# Fitting a helical minibinder to Beggiatoa small protein A

The chemical problem at this site is how to seat a helix on a set of β-strands with a mixed surface. The target, small protein A (tmRNA-binding) from Beggiatoa, presents aliphatic side chains, glycines, small polar residues and charges of both signs, and a binder has to accommodate them together.

Target sequence: MIRHFFLTLVFMFGLTACGGSPINQANYDKIADDMPYSEVVKILGEPTRKDSSGINVGGFGLSGTEAEWEVEGIKINVVFVNDKVKIKNFKKQ

Starting binder: NEEKEEIISTIKIYAEATARMIKRLYRELKGPKDGDDSKEKAAKAIFAIIKNLIGLILLIYQLLKA

Predicted complex (target, then binder):
Amino acid sequence: MIRHFFLTLVFMFGLTACGGSPINQANYDKIADDMPYSEVVKILGEPTRKDSSGINVGGFGLSGTEAEWEVEGIKINVVFVNDKVKIKNFKKQ
Amino acid sequence: NEEKEEIISTIKIYAEATARMIKRLYRELKGPKDGDDSKEKAAKAIFAIIKNLIGLILLIYQLLKA
Repeated sequence: MIRHFFLTLVFMFGLTACGGSPINQANYDKIADDMPYSEVVKILGEPTRKDSSGINVGGFGLSGTEAEWEVEGIKINVVFVNDKVKIKNFKKQ
Repeated sequence: NEEKEEIISTIKIYAEATARMIKRLYRELKGPKDGDDSKEKAAKAIFAIIKNLIGLILLIYQLLKA
């Protein structure tokens, strides 16, 4: 009985949040230089597209990641070097 | 052994030069904010340069193994 009330509240909360994408200007502004990828994912969620390259040989490592978050009307690009934000871009379409 | 050291020094010089180019490009593109497309293009260019650097490092590693 009480369990149905909690499930109903959660369901109604989901309906009212249908326009509440985490991919927005406010969350974009939270992304800081040198922020690790995992922290960016906590803010924006999993990227729509992600491309990574890396090498680690003899204790020397270099990696790069480009991640893109896209919803209708908004696109965010972030480039990481060695798991740290180096450039970010917010685009309204 | 001296030849190996010369090759390693050359590879390091090229890798460092490429890294400086990336840093310089990043500085120049971050300065002017002309529009969303300009920063998006900068991000993609920087990532392409990093992919090329990784390829160079792999070639260096393969050379050292030879």

The binder engages through its second helix. At one end, its Asp37, Glu40 and Lys44 form salt bridges with the target. Its Phe47 lies across target Asp51, Ser52, Gly64, Thr65 and Glu66, and a row of isoleucines and a leucine meets the target's aliphatic residues.

All structures and binding effects here are computed estimates that would need confirming by experiment. Each variant is made from the best design so far, which I call the baseline.

## 1. F47Y and L53P

Note that F47Y with L53P is expected to weaken the complex with the target. In the baseline, binder Phe47 covers the surface around target Gly64, while binder Leu53 only grazes target Leu62. The variant has no reliable bound model. Proline lacks the backbone NH that a helix needs, and tyrosine adds a hydroxyl that may be awkward to bury, so either could be responsible. Neither is kept.

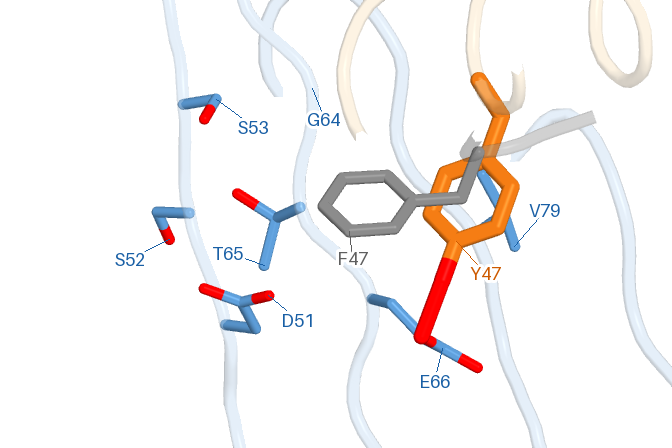
F47Y near target Asp51, Gly64, Thr65 and Glu66, with the old side chain in gray, the new one in orange and target residues in blue. In every panel, a dashed line is a polar contact in that particular model; only those that persist from model to model count as bonds in the text.

## 2. Y61D

If Y61D is applied to the binder, predicted binding stays about flat. Binder Tyr61 rests against target Val57 near the end of the second helix, and aspartate keeps that contact, although binder Ala43 loses its packing against target Ile87. The aromatic ring apparently contributes little at this edge. The baseline stands.

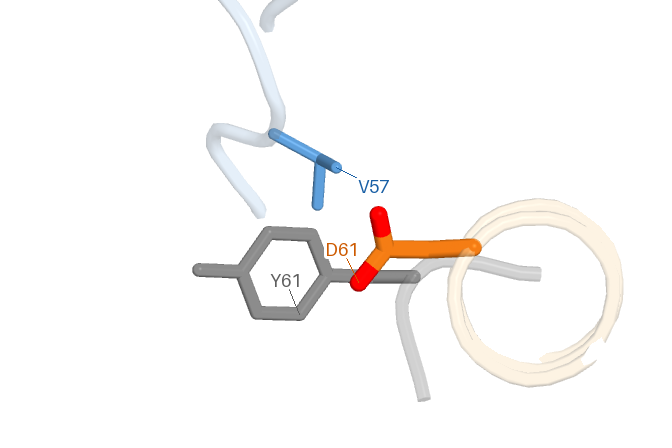
Y61D beside target Val57.

## 3. E40N, I50S and I57V

According to the prediction, the E40N, I50S and I57V variant binds far worse than the baseline. Binder Glu40 normally pairs with target Lys75 and Lys91, binder Ile50 meets target Val81, and binder Ile57 meets target Ile55, Phe60 and Leu62. The variant cannot be placed with confidence and is dropped. Removing a charge and trimming two hydrophobic side chains plausibly loosens the helix at several points, but the effects cannot be separated.

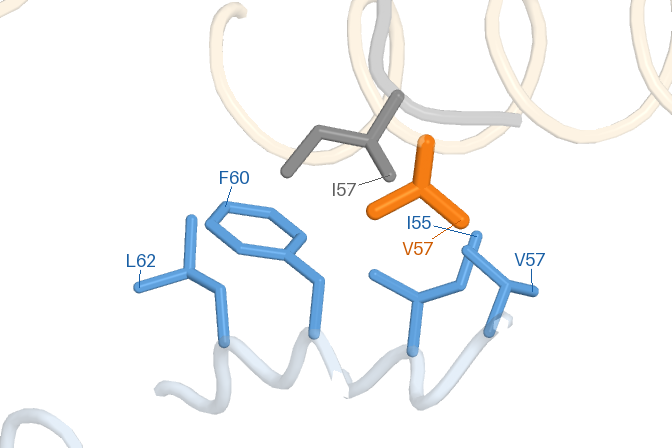
I57V, overlaid on the earlier pose, among target Ile55, Val57, Phe60 and Leu62.

## 4. A43G

A43G is expected to strengthen the complex. Binder Ala43 presses against target Ile87, whereas glycine only brushes target Val79 and Ile87. The gains appear further along the helix, where binder Ile46 now reaches target Val79 and binder Ile50 reaches target Leu62. Glycine usually costs helix stability, so my inference is that losing the methyl group lets the helix settle well enough to repay that cost. A43G joins the baseline.

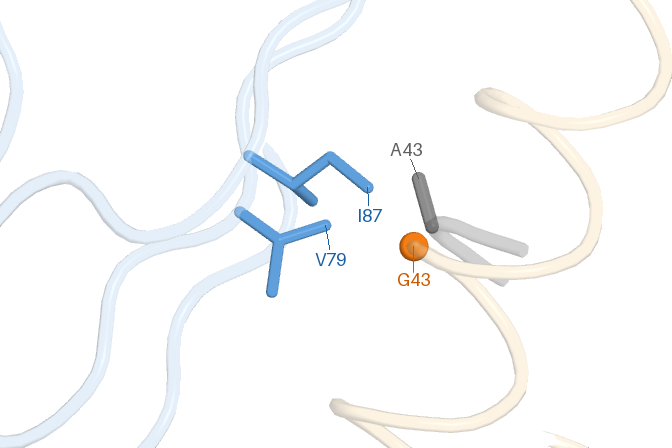
A43G facing target Val79 and Ile87.

## 5. K51H and I54F

With K51H and I54F applied, predicted binding drops sharply. Binder Lys51 makes only glancing contact with target Ser53, but binder Ile54 fits against target Ser53, Gly54, Ile55 and Leu62. No dependable pose emerges for the variant. A rigid phenyl ring may be too bulky for that fit, though the histidine could also contribute. Both are discarded.

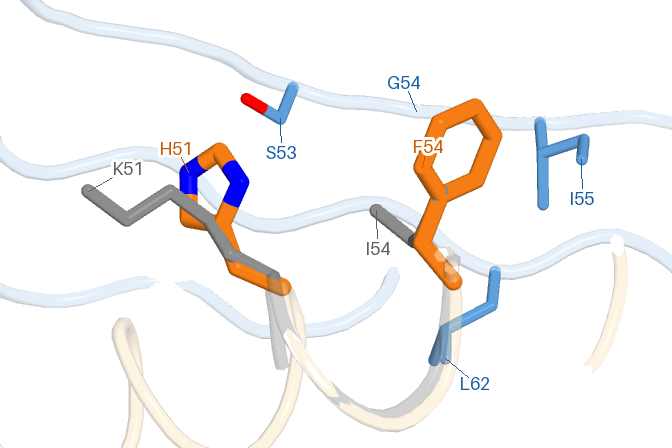
I54F and K51H, overlaid on the earlier pose, near target Ser53, Gly54, Ile55 and Leu62.

## 6. G43F, F47Y and L58I

The prediction has the G43F, F47Y and L58I variant binding far worse than the baseline. Beforehand, binder Gly43 faces target Val79 and Ile87, binder Phe47 covers target Gly64 and its neighbors, and binder Leu58 touches target Ile55. The new arrangement is too uncertain to read. I suspect crowding at binder position 43, where even removing a methyl helps, but this variant does not isolate it. Nothing carries forward.

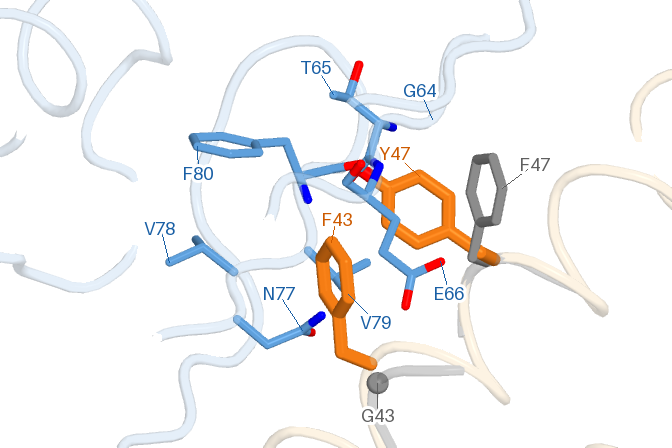
F47Y and G43F, overlaid on the earlier pose, near target Gly64, Glu66, Asn77 and Val79.

## 7. D36A and K39Q

Note that D36A with K39Q is expected to leave the complex essentially unchanged. Binder Asp36 skims target Asn89, Phe90 and Lys91, and alanine settles against that lysine. Binder Lys39 leans on target Asn89, whereas glutamine spreads light contacts over target Tyr28, Ile87, Lys88 and Asn89. This end of the helix seems tolerant of such exchanges. The baseline is retained.

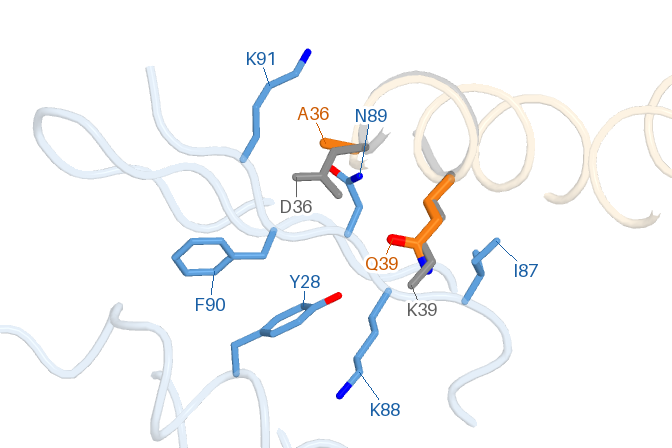
K39Q and D36A beside target Tyr28 and the strand from Ile87 to Lys91.

## 8. A42S, F47E and K51D

If A42S, F47E and K51D are applied, computed binding falls steeply. Binder Ala42 and Lys51 lightly touch target Ile87 and Ser53, respectively, while binder Phe47 makes broad contact. The variant yields no trustworthy pose and is set aside. Swapping the ring for a carboxylate near target Asp51 and Glu66 would both remove packing and invite repulsion, although the other replacements may share the blame.

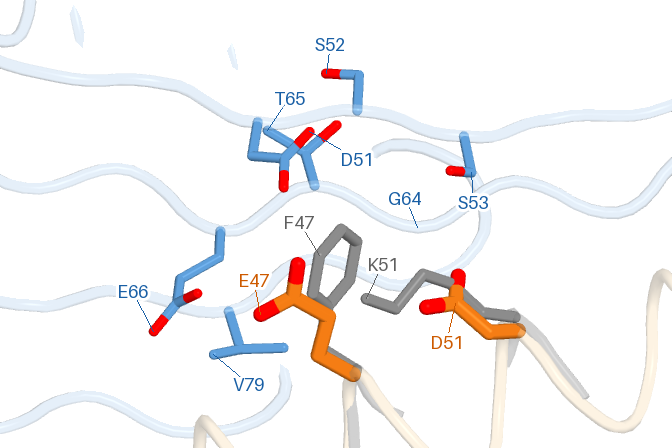
F47E and K51D, overlaid on the earlier pose, near target Asp51, Ser53, Gly64 and Glu66.

## 9. M21L and I46L

According to the prediction, the M21L and I46L variant binds better than the baseline. Binder Ile46 contacts target Val79 and Ile87, and leucine keeps both while adding target Val81. Leucine branches further from the backbone and suits helices well, which may improve the fit. Binder position 21, in the first helix, has no persistent target contact with either side chain, though it could matter through the fold. Both replacements enter the baseline.

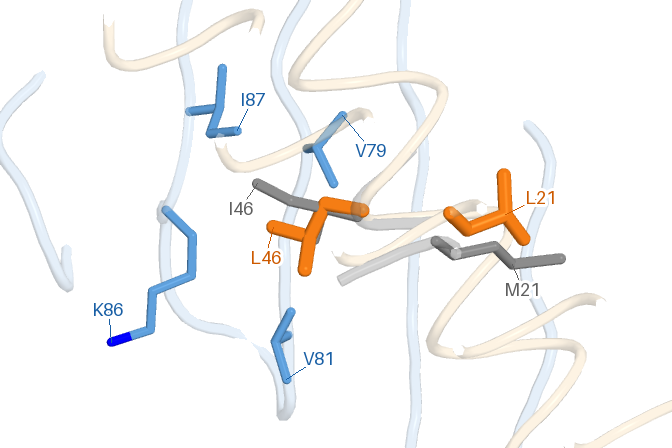
I46L and M21L, shown with target Val79, Val81, Lys86 and Ile87.

## 10. K39N

K39N is expected to leave the strength of the complex about the same. Asparagine preserves the contact that binder Lys39 makes with target Asn89 and adds a hydrogen bond to the backbone of target Lys88. Such a bond replaces bonds to water, which may explain why it brings no clear gain. The baseline keeps its lysine.

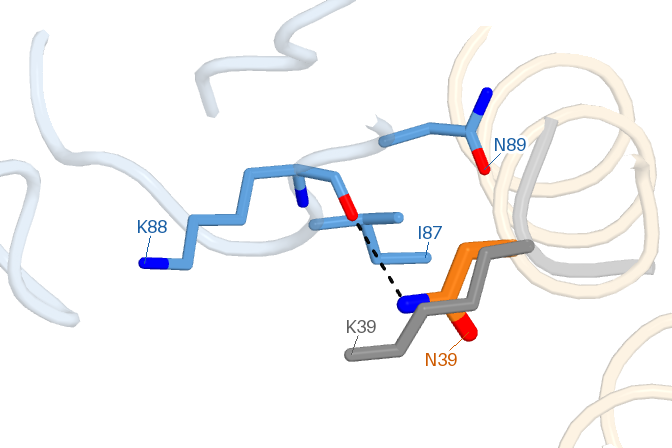
K39N beside target Ile87, Lys88 and Asn89.

## 11. E40N and F47S

Applying E40N and F47S sends predicted binding far down. The replacements remove the charge with which binder Glu40 pairs with target Lys75, and the ring that spans target Asp51, Ser52 and Gly64 through Glu66. The variant finds no convincing placement. Serine probably cannot cover so broad a surface, but the lost salt bridge may matter too. Neither is adopted.

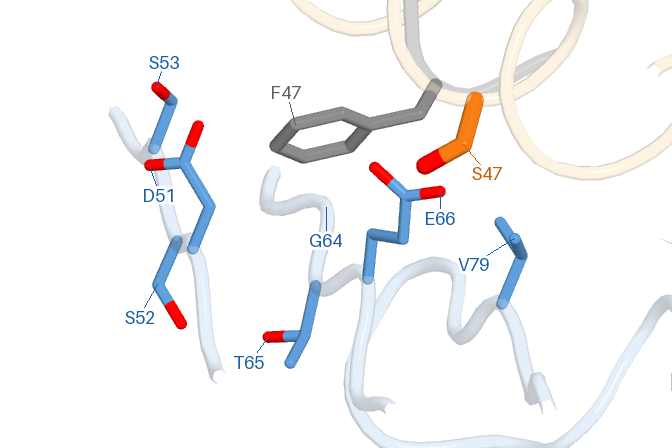
F47S, overlaid on the earlier pose, near target Asp51, Ser52, Gly64, Thr65 and Glu66.

## 12. A42K, L53I and L58E

The A42K, L53I and L58E variant is predicted to bind far worse than the baseline. Binder position 42 still grazes target Ile87, and binder position 53 still rests on target Leu62, but glutamate gives up most of binder Leu58's contact with target Ile55. Elsewhere, binder Lys51 gains contact with target Ser53, and binder Lys44 comes close to the like-charged target Arg49. These shifts do not single out a cause, and the baseline stays.

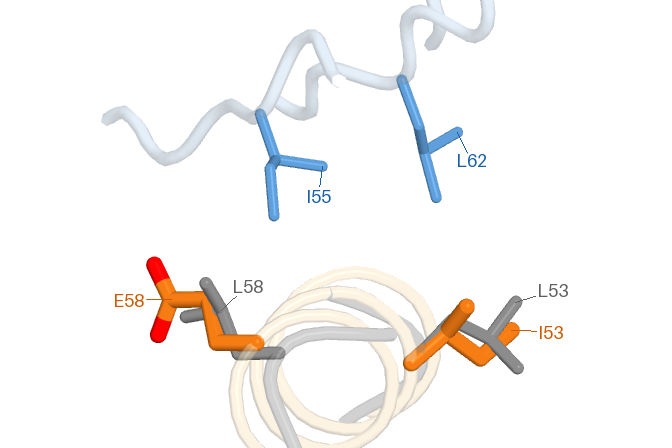
L53I and L58E near target Ile55 and Leu62.

## 13. A42K

Note that A42K alone is expected to weaken the complex greatly. Alanine and lysine both make only slight contact with target Ile87, so the contacts do not explain the loss. Perhaps a long, charged side chain disturbs the binder's own packing or sits poorly near the target's lysines. The replacement is rejected, and it could be enough to account for the previous result.

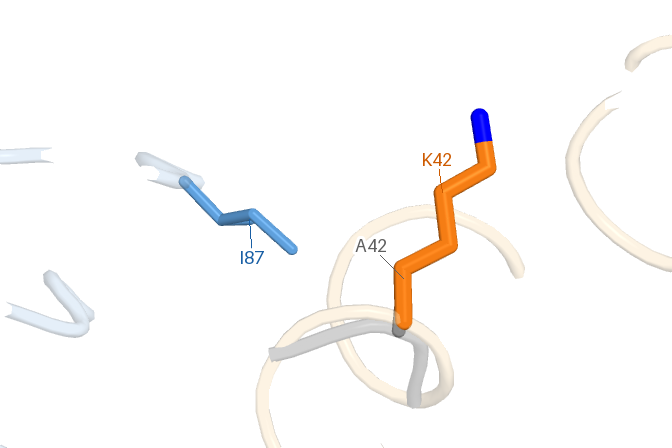
A42K beside target Ile87.

## 14. D36S

If D36S is applied, modelled binding stays roughly level. Binder Asp36 brushes target Asn89 and Lys91, and serine does the same while also skimming target Phe90. The aspartate forms no salt bridge here, which may be why its charge is dispensable. The baseline does not change.

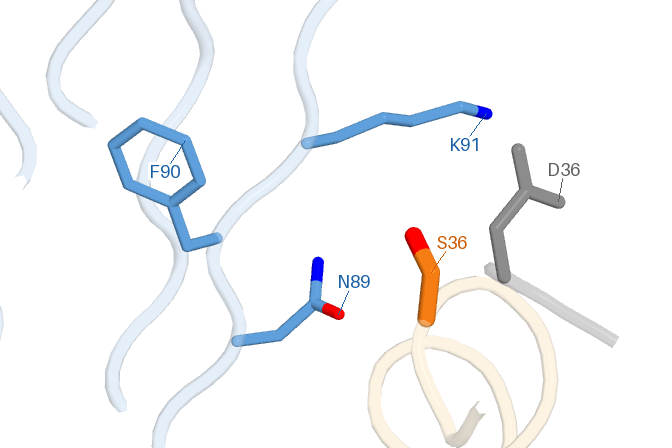
D36S near target Asn89, Phe90 and Lys91.

## 15. A42S and K44R

According to the prediction, the A42S and K44R variant binds far worse than the baseline. Binder Lys44 forms a salt bridge with target Glu66, but arginine hardly touches that residue, so conserving charge does not conserve geometry. Serine at binder position 42 keeps the faint contact with target Ile87. The lost bridge, a polar group at a sensitive alanine site, or both could explain the drop. Neither is kept.

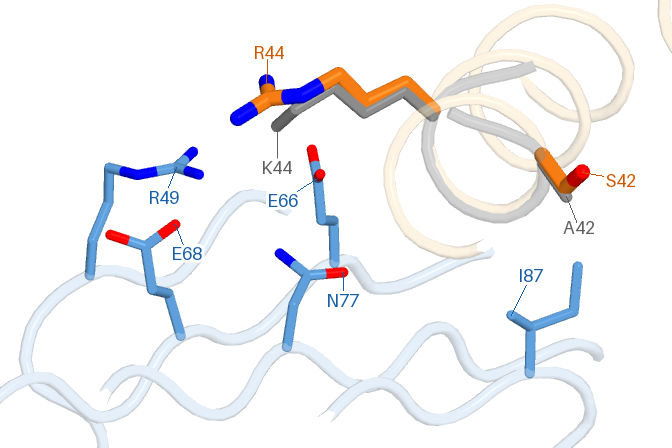
K44R and A42S with target Arg49, Glu66, Glu68, Asn77 and Ile87.

## 16. D36S, G55K and K65N

Together, D36S, G55K and K65N are expected to strengthen the complex. Binder position 36 shifts its light contacts from target Asn89 and Lys91 to Asn89 and Phe90, while binder positions 55 and 65 have no lasting target contact before or after. The contacts offer no explanation. Since D36S alone is neutral, one reasonable guess is that replacing binder Gly55 steadies the helix. All three join the baseline.

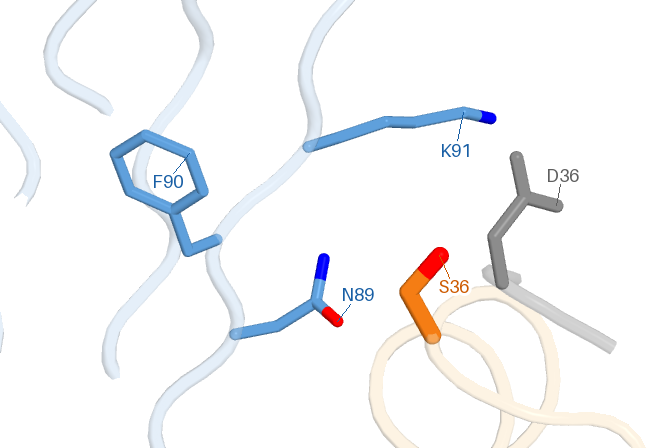
D36S alongside target Asn89, Phe90 and Lys91.

## 17. E2N, K39N and L58E

With E2N, K39N and L58E applied, predicted binding stays about flat. Binder position 2 remains out of regular contact, and binder Asn39 again hydrogen-bonds to the backbone of target Lys88. Glutamate at binder position 58 loosens the contact with target Ile55, while binder Tyr61 picks up target Val57. The leucine therefore looks replaceable, unless gains elsewhere mask its loss. The baseline is retained.

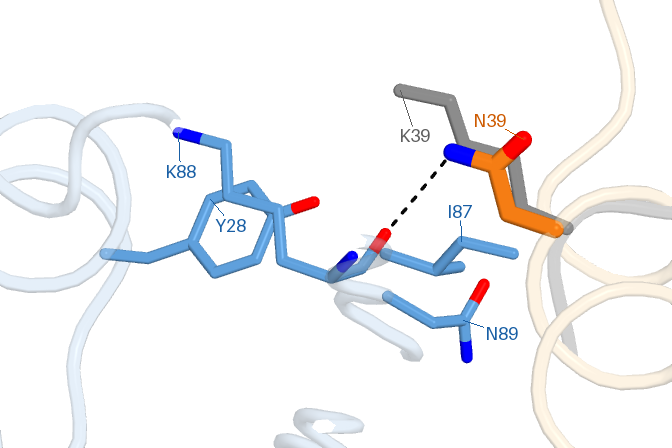
K39N near target Tyr28, Ile87, Lys88 and Asn89.

## 18. A42K

Made on the current baseline, the A42K variant is predicted to bind far worse. Either side chain again just grazes target Ile87, leaving the penalty unexplained by contacts. Its appearance in two backgrounds suggests a real constraint in the model, and the alanine stays.

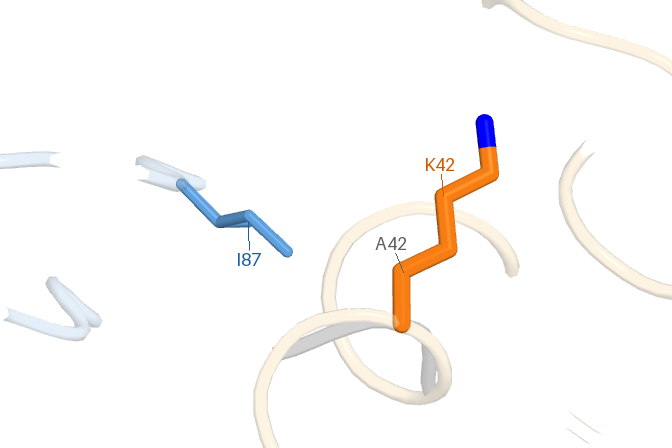
A42K next to target Ile87.

## The resulting design

The best design overall carries M21L, D36S, A43G, I46L, G55K and K65N. It is predicted to bind far better than the starting binder, with a confidently modelled interface.

Final sequence: NEEKEEIISTIKIYAEATARLIKRLYRELKGPKDGSDSKEKAGKALFAIIKNLIKLILLIYQLLNA

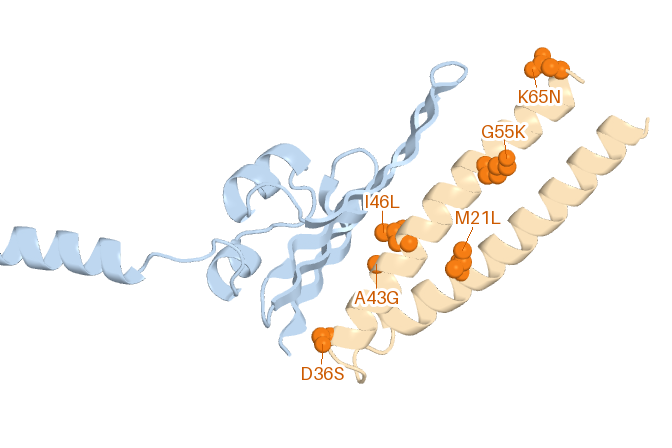
The whole final complex, with the target in pale blue, the binder in pale orange and side chains that differ from the start as orange spheres.

## What this target wants from a binder

The predictions favor a helix with a continuous hydrophobic face. Binder Phe47 covers target Asp51 and Gly64 through Glu66, and binder Leu46 sits on target Val79, Val81 and Ile87. Binder Ile50, Leu53, Ile54 and Ile57 extend that face across target Val81, Leu62, Ile55 and Phe60. Beside it, the favored design keeps complementary charges: binder Asp37 for target Lys91, binder Glu40 for target Lys75 and Lys91, and binder Lys44 for target Glu66.

Near target Ile87, the predictions favor small residues, with glycine at binder position 43 and alanine at 42. Binder positions 36, 39 and 61, and perhaps 58, leave room for variation, and helix-friendly residues away from the interface may help.

The clearest thing to avoid is lysine at binder position 42. On the less direct evidence of combined replacements, the predictions also disfavor replacing binder Phe47, adding aromatic bulk at 43 or 54, shrinking 50 and 57, putting proline within the binding helix, and disturbing the salt bridges made by 40 and 44.